# Nanobody edits against a LuxR-related regulator

The target is a LuxR C-terminal-related transcriptional regulator from the Vibrio harveyi group, and the sequence used may be a single domain of it.

Target sequence: KVCQGLSAIIKGDNWLSRKLLDQLVNYYKGKESNNVVDPAIEVELTRREIQVLKMLKEGGSNMEIADSLFISEHTIKSHLYNIFRKLEVKNRTQATSWAKRNL

Starting nanobody (VHH): QVQLQESGGGLVQAGGSLRLSCAASGNIHDEVVFGWYRQAPGKEREFVAGINLVNPDYADSVKGRFTISRDNAKNTVYLQMNSLKPEDTAVYYCAAFDIRTRQRYWGQGTQVTVSS

Backbone model:
């Protein structure tokens, strides 16, 4: 139980280090196995942003996605703005295409 | 399948507080998200608050007064409702959505009545 408290602190730091190590491992595997790198990690999408993109891939409207993910319409718009910026896309159609190719 | 059981509703004076609980059981994994909705008589069901593993969100009408939280070890979601107003009177529903299967689940609802 005390070890779990230390593990939580170490996992916080290790999470950042593990994310970096996972990126490095995936990068080298991609070179060896024809570039199998997780695209969501490359563009630094958050877990919530990935969830939004998965819902976009399936054709949901902003209202439908917000309702399904239990977030406000304001919050879904904020997520889409950040997604468009991170993916360097201009609109929902382009973001949906990215999600279909990469997720 | 996910089953949801709400508790904690009741009658409270304006300005008072209540804490709702939603016990979840069944196939709960990290892509199941939870929320609270409410429905007053004759009105449409409206979003109140939602939470994934870590990040809460709220309707504008309850921000600063309500707090959603989640105890992942108990698979229980809470809605702490402070500074209650008569317009908060409604049946409150716990809901879950499994992002992997796209299945939505509803609880039976718990009545909250706020008197003047």
């Amino acid at each position: 139980k005390v070890c779990q408290g230390l593990s939580a602190i170490i996992k916080g730091d290790n999470w950042l280090s593990r994310k970096l190590l996972d990126q490095l491992v995936n990068y080298y595997k991609g070179k060896e196995s024809n570039n199998v790198v997780d695209p969501a990690i490359e563009v630094e999408l958050t877990r919530r942003e990935i969830q939004v993109l998965k819902m976009l891939k399936e054709g949901g409207s902003n209202m439908e996605i917000a309702d399904s993910l239990f977030i406000s319409e304001h919050t879904i718009k904020s997520h889409l703005y950040n997604i468009f910026r991170k993916l360097e896309v201009k609109n929902r159609t382009q973001a949906t295409s990215w999600a279909k190719r990469n997720l | 399948q996910v089953q949801l059981q709400e508790s904690g509703g009741g009658l409270v004076q304006a300005g008072g507080s209540l804490r709702l609980s939603c016990a979840a059981s069944g196939n709960i994994h990290d892509e199941v998200v939870f929320g609270w909705y409410r429905q007053a008589p004759g009105k449409e069901r409206e979003f109140v608050a939602g939470i994934n593993l870590v990040n809460p969100d709220y309707a504008d009408s309850v921000k600063g007064r309500f707090t959603i939280s989640r105890d992942n070890a108990k698979n229980t979601v809470y809605l702490q409702m402070n500074s209650l107003k008569p317009e908060d009177t409604a049946v409150y529903y716990c809901a879950a959505f499994d992002i992997r299967t796209r299945q939505r689940y509803w609880g039976q609802g718990t009545q909250v009545t706020v008197s003047s």

The target site comprises helical residues R47, R48, Q51, K54, M55, E58, D67, S68, L69 and T75, and loop residues F70, I71 and S72. Numbering runs sequentially along each chain, without an antibody scheme.

The structures are computed, as is every gain or loss in binding, and nothing here is measured. Each variant is compared with the parent, the best design up to that point.

## I to L at position 99, R to Q at position 104

In the binder's CDR3, I99 rests against target Q51 and L69. Binder R104 contacts target F70 and grips D67 with a salt bridge and a hydrogen bond to its backbone. The pair of edits is predicted to weaken binding and is dropped. The variant has no reliable placement on the target. Losing the charge opposite D67 may matter, though neither edit is isolated.

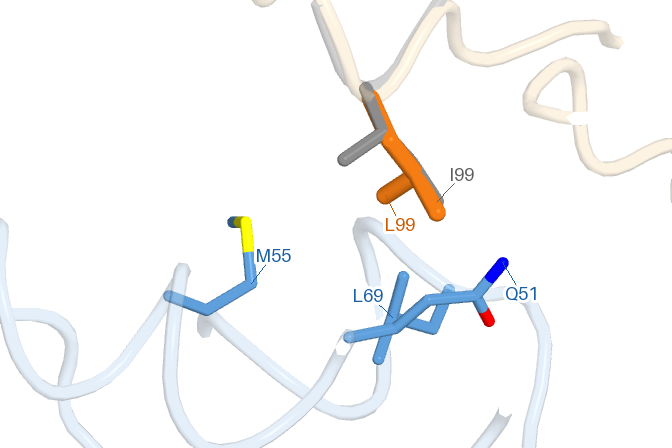
I to L at position 99, overlaid on the parent's pose, with the old side chain gray, the new one orange and target Q51, M55 and L69 blue. Only one of the repeated predictions is pictured each time, with dashes for its possible hydrogen bonds; the description keeps to bonds found in a majority of the models.

## G to I at position 35, D to E at position 57, R to W at position 104

Binder G35 (CDR1) grazes target F70, and binder R104 pairs with target D67. In CDR2, D57 touches target I71 and hydrogen-bonds to S72 and T75. The modelled interaction gets weaker, so the parent stays. No clear binding mode emerges; added bulk, a longer acid or the lost positive charge could each be responsible.

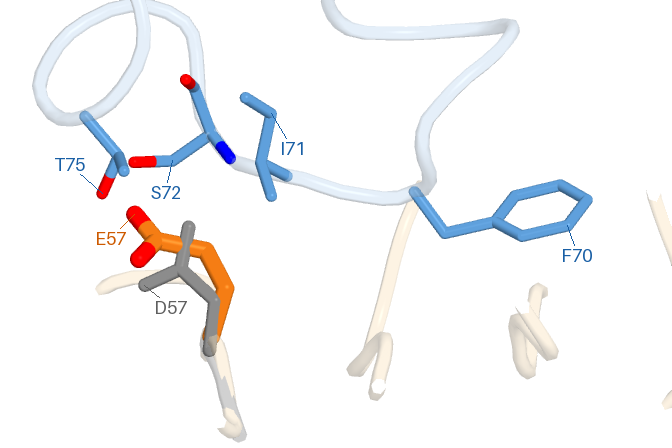
D to E at position 57, overlaid on the parent's pose by target F70, I71, S72 and T75.

## F to I at position 34

Binder F34, in CDR1, makes only marginal contact with target F70. Isoleucine here is predicted to weaken binding and is not kept. The variant's docking is uncertain. So little contact explains little, but the ring may support the nanobody's own fold.

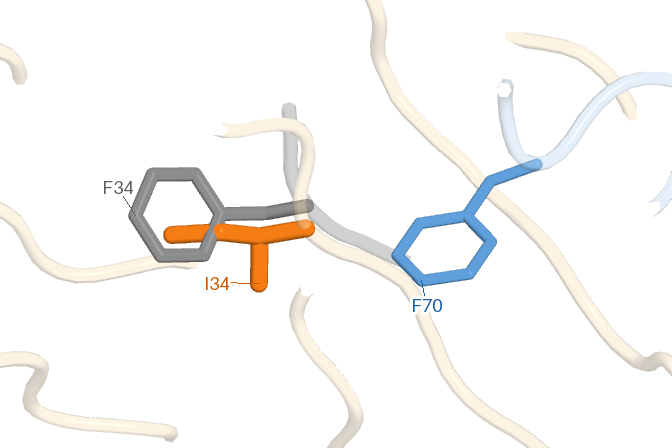
F to I at position 34, near target F70.

## N to D at position 52, Y to L at position 58, I to L at position 99

In CDR2, N52 lies against target R48 and Y58 brushes S72, while binder I99 touches target Q51 and L69. Predicted binding becomes much stronger, and this variant is the new parent.

D52 forms a salt bridge with target R48 and a hydrogen bond to Q51. L99 adds target M55 to its contacts, L58 stays marginal, and binder D30 loses its salt bridge to target R47. Placing an acid beside R48 is a plausible source of the gain, but the edits share the credit.

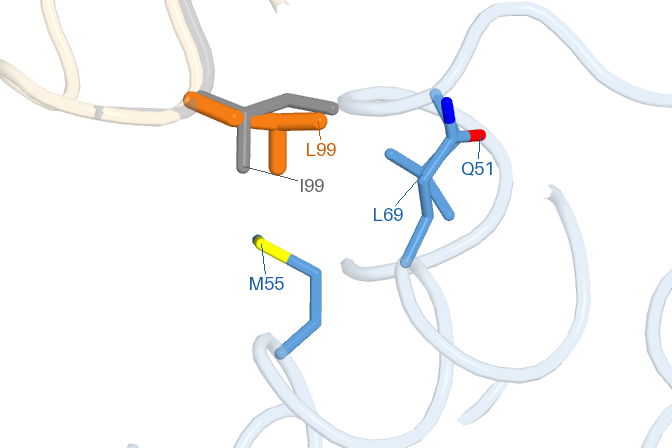
I to L at position 99 by target Q51, M55 and L69, with the old binder overlaid on the new pose.

## R to I at position 102, R to K at position 104

In CDR3, R102 leans on target E58, while R104 bonds to target D67 and touches F70. The modelled interaction gets stronger, and both edits carry forward. I102 still meets E58, and K104 keeps the salt bridge, the hydrogen bond to D67's backbone and the F70 contact. Lysine preserves the charge, but these unchanged contacts do not explain the gain.

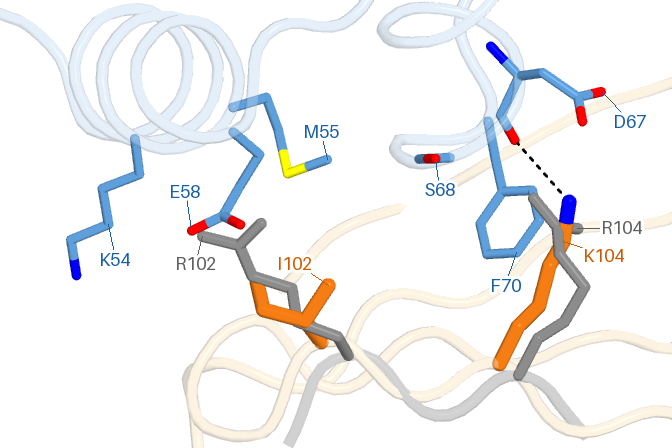
R to I at position 102 and R to K at position 104, with target E58, D67 and F70.

## F to V at position 34, I to L at position 51, D to E at position 57

Binder F34 and I51 (CDR2) skim target F70, with I51 also near R48. Binder D57 hydrogen-bonds to target S72 and T75. These edits are predicted to weaken binding greatly and are discarded. The complex cannot be modelled with confidence. Glutamate may be too long for D57's hydrogen bonds, although replacing F34 is already costly on its own.

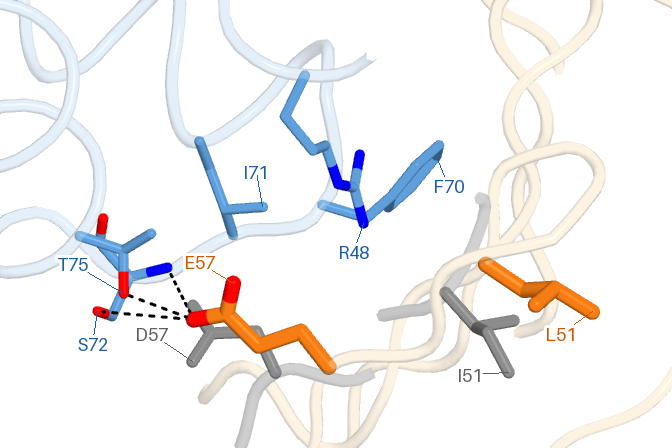
D to E at position 57 and I to L at position 51, with target R48, F70, S72 and T75.

## D to Y at position 30

In this parent, CDR1 residue D30 scarcely reaches target R47. With tyrosine, computed binding is weaker, so aspartate stays. Y30 is just as peripheral, leaving the contacts uninformative; a longer-range attraction between the acid and R47 may be lost.

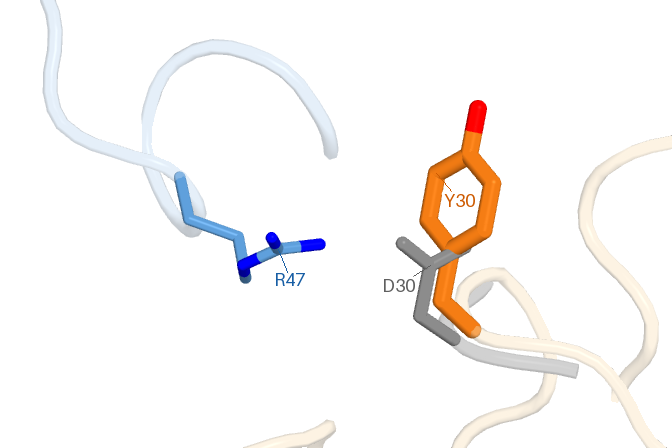
D to Y at position 30, near target R47.

## G to N at position 35

Binder G35 sits at the edge of target F70. Asparagine makes the modelled interaction much weaker and is rejected. No dependable pose results. Having no side chain, glycine probably leaves room that the F70 ring needs.

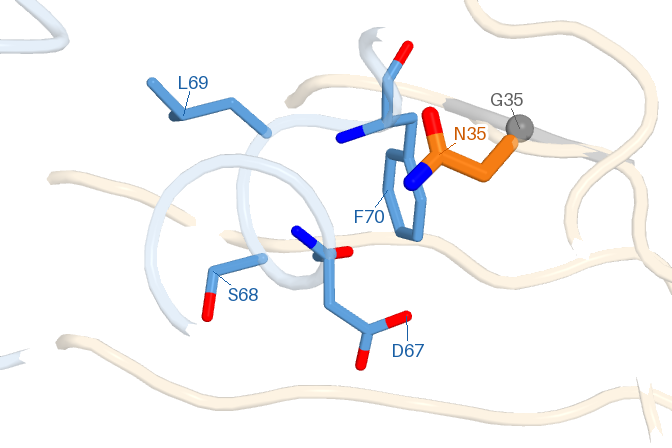
G to N at position 35, overlaid on the parent's pose by target D67, S68, L69 and F70.

## V to L at position 33, G to M at position 35

In CDR1, V33 contacts target L69 and F70, and G35 lightly meets F70. Predicted binding weakens sharply, and the parent stands. The variant finds no convincing placement. Methionine may crowd F70, which would fit the earlier variants with a side chain at position 35.

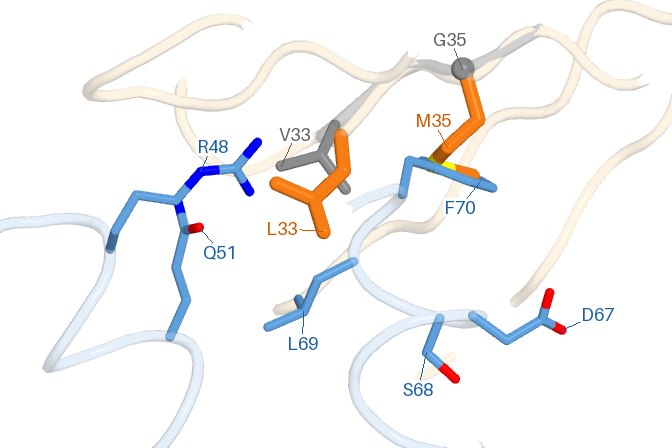
V to L at position 33 and G to M at position 35, overlaid on the parent's pose by target Q51, L69 and F70.

## V to L at position 33

Binder V33, against target L69 and F70, now changes alone. The edit is predicted to strengthen binding and joins the parent.

L33 keeps both contacts and also reaches target Q51. The backbone of binder N55 gains a hydrogen bond to target R48, and binder L99 trades target L69 for K54. The longer side chain seems to fill this space better, which points to methionine as the problem in the previous variant.

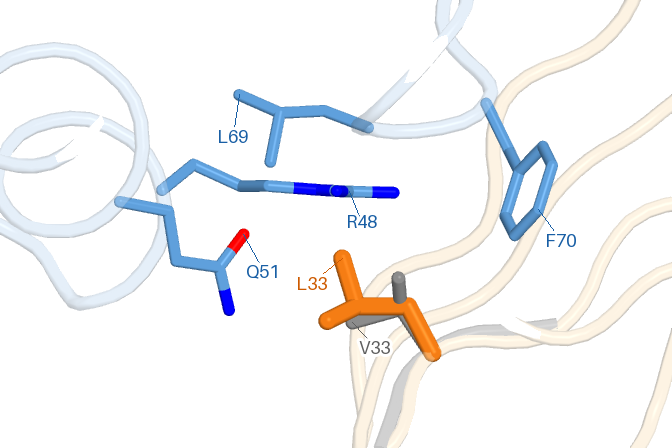
V to L at position 33 by target R48, Q51, L69 and F70, with the old binder overlaid on the new pose.

## E to D at position 31, T to I at position 101, Q to E at position 103

Binder E31 (CDR1) forms a salt bridge with target K54, while T101 and Q103 (CDR3) have no lasting target contact. The modelled interaction strengthens, and all three edits are kept. None of the new residues touches the target consistently, and the salt bridge is gone, so the contacts leave this gain unexplained.

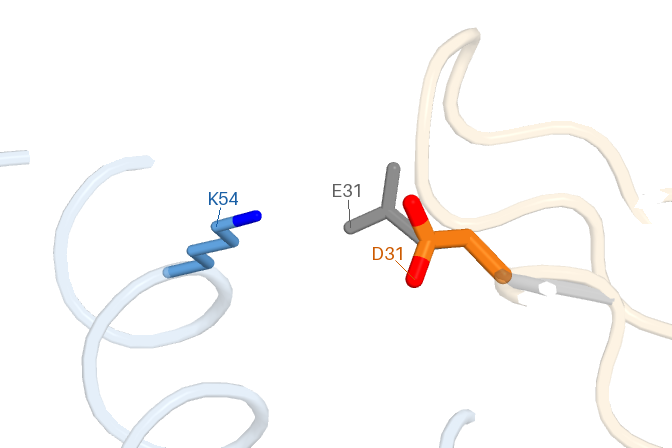
E to D at position 31, near target K54.

## L to G at position 53, N to R at position 55, A to G at position 96

In CDR2, L53 rests on target R47, and N55 lies along R48, bonding to it through the binder's backbone. A96 (CDR3) grazes target F70. Binding is predicted to be far weaker, and the edits are dropped. The pose is unresolved. R55 may repel the target's arginines, and the glycines may loosen the loops.

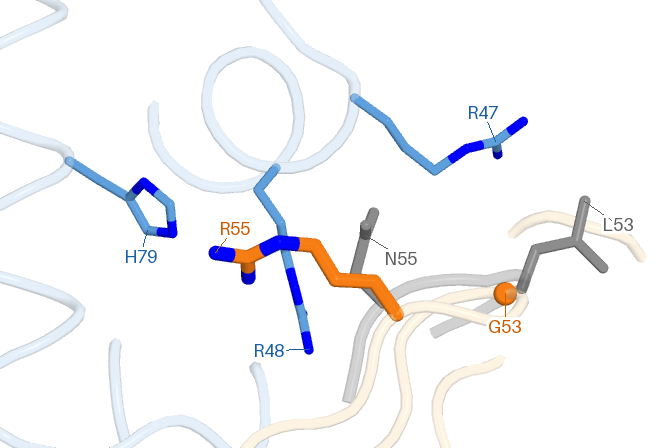
N to R at position 55 and L to G at position 53, overlaid on the parent's pose by target R47, R48 and H79.

## G to D at position 50

Binder G50, in CDR2, only brushes target R48 and F70. Aspartate greatly weakens the modelled interaction, so glycine remains. No trustworthy complex emerges. Despite the nearby positive charge of R48, there may be too little room or water beside F70 for an acid.

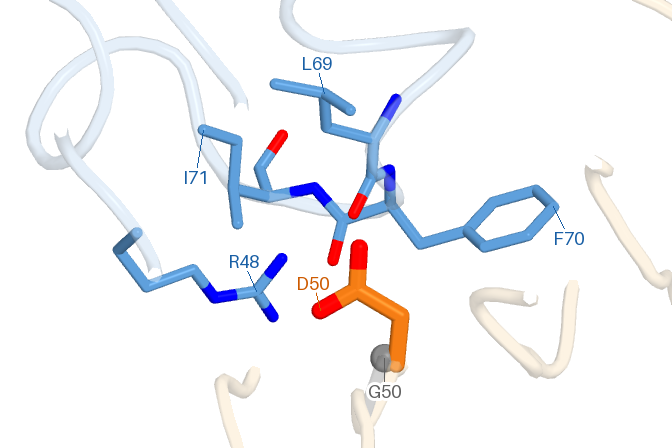
G to D at position 50, overlaid on the parent's pose by target R48, L69, F70 and I71.

## L to I at position 33, D to Q at position 52, L to F at position 53

Binder L33 touches target Q51, L69 and F70, binder D52 bonds to R48 and Q51, and binder L53 meets R47. This variant is predicted to bind much more weakly and is set aside. Its placement is doubtful. Glutamine cannot keep the salt bridge, though the reshaped hydrophobic side chains may also fit poorly.

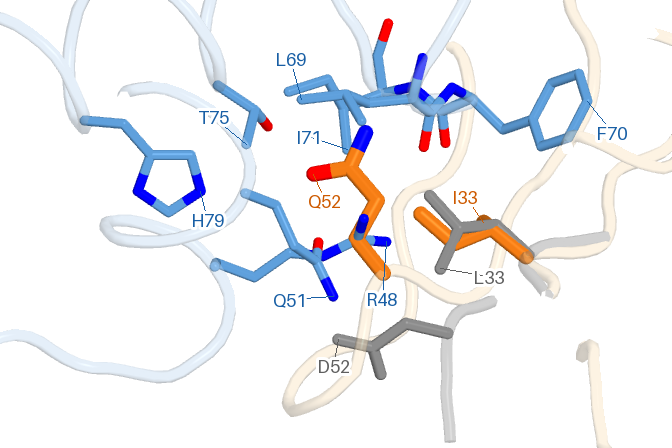
L to I at position 33 and D to Q at position 52, overlaid on the parent's pose by target R48, Q51, L69 and F70.

## G to A at position 50, N to Q at position 55, F to P at position 97

Binder G50 skims target R48 and F70, and binder N55 contacts R48. In CDR3, F97 nestles against target M55, S68 and F70. Computed binding weakens steeply, leaving the parent unchanged. The variant has no settled pose. Proline removes an aromatic ring and constrains the backbone, a likely cost, but alanine may also crowd position 50.

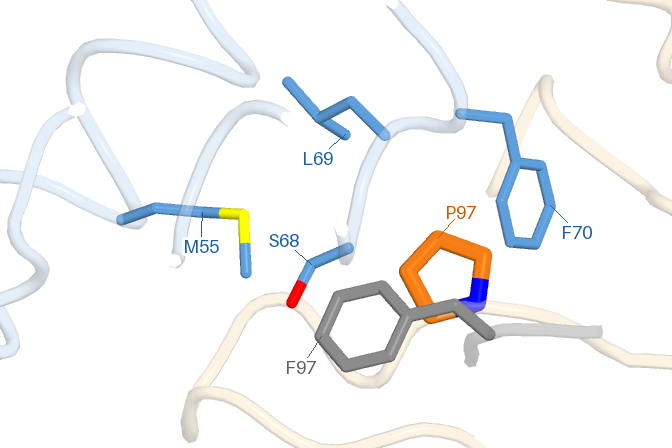
F to P at position 97, with target M55, S68, L69 and F70.

## F to H at position 97

Here the only edit is to binder F97, which spans target M55, S68 and F70. The modelled interaction gets much weaker, and phenylalanine is retained.

H97 still touches S68 and F70 and adds a hydrogen bond to S68's backbone, but loses M55. Binder D52 also loses its packing against target R48 and its bond to Q51, and binder L53 leaves target R47. A new hydrogen bond apparently cannot replace the larger, nonpolar ring.

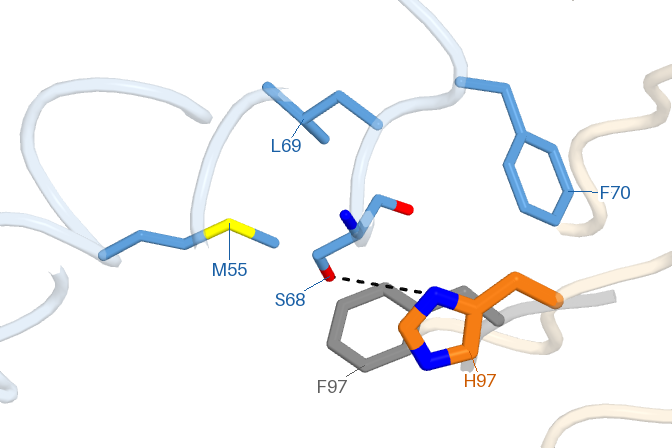
F to H at position 97, with target M55, S68, L69 and F70.

## F to I at position 34, G to P at position 50, A to T at position 96

Binder F34, G50 and A96 all lie at the fringe of target F70, with G50 also near R48. Together the edits are predicted to weaken binding severely, and none is kept. No credible docking results. Proline may distort the strand, adding to the cost already seen for I34.

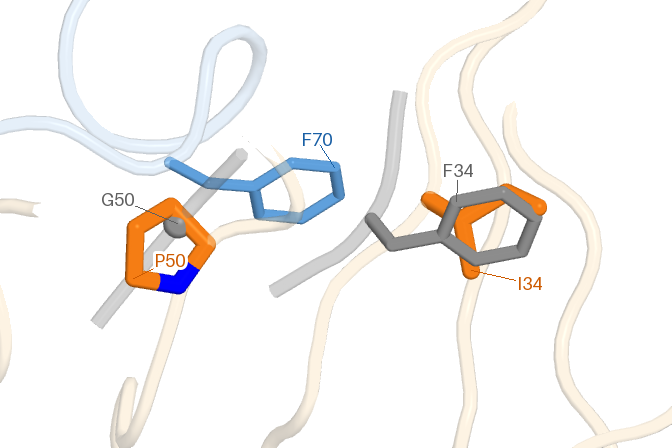
G to P at position 50 and F to I at position 34, near target F70.

## L to V at position 33, I to R at position 102, E to Q at position 103

These edits restore starting residues. Binder L33 contacts target Q51, L69 and F70, binder I102 meets target E58, and binder E103 has no stable target partner. The modelled interaction weakens, so the parent holds.

V33 no longer reaches Q51, and binder L99 loses target K54, although R102 keeps E58 and hydrogen-bonds to K54's backbone. This fits the earlier preference for L33, but the other edits may contribute.

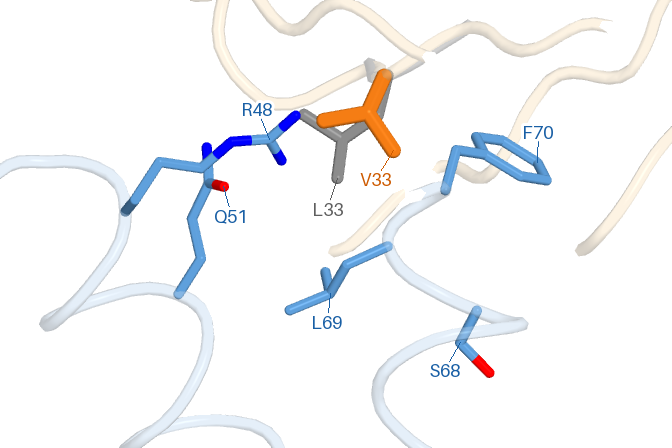
L to V at position 33, with target Q51, L69 and F70.

## The resulting design

The best design is the parent completed by the edits at positions 31, 101 and 103. It differs from the start by D31, L33, D52, L58, L99, I101, I102, E103 and K104. Its predicted binding is far stronger, and its interface is modelled with confidence.

Final sequence: QVQLQESGGGLVQAGGSLRLSCAASGNIHDDVLFGWYRQAPGKEREFVAGIDLVNPDLADSVKGRFTISRDNAKNTVYLQMNSLKPEDTAVYYCAAFDLRIIEKYWGQGTQVTVSS

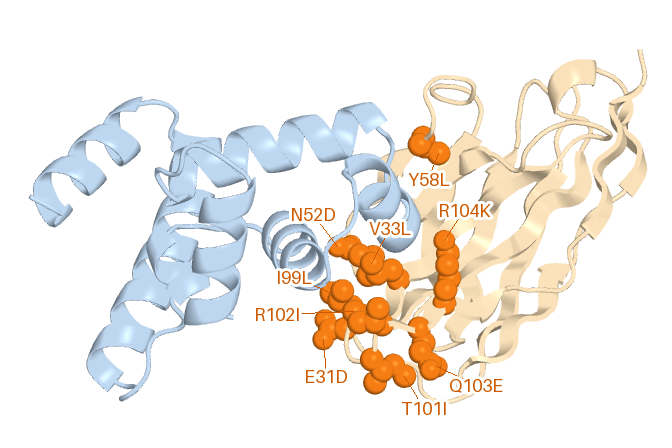
The final complex, with the target pale blue, the binder pale orange and side chains that differ from the start as orange spheres.

## What this target wants from a binder

The predictions favor a largely hydrophobic cradle around target F70, built from binder L33, A95 and F97 with framework Y37 and F47. Single edits support leucine over valine at 33 and phenylalanine over histidine at 97. Binder L99 extends this surface to target M55, while L53 and I102 rest on target R47 and E58.

Around that center, the favored designs match the target's polar groups. Binder D52 offers an acid to target R48, binder D57 hydrogen-bonds to target S72 and T75, and binder K104 offers a positive charge to target D67, which Y37 also hydrogen-bonds. The preferences at 52, 57 and 104 come from combined edits and are less certain.

The predictions argue against adding side chains at binder G35 or G50, replacing F34, or putting tyrosine in place of D30. These residues hardly touch the target, yet editing any one of them alone weakens modelled binding, so sparse contact does not mean a position is free to change.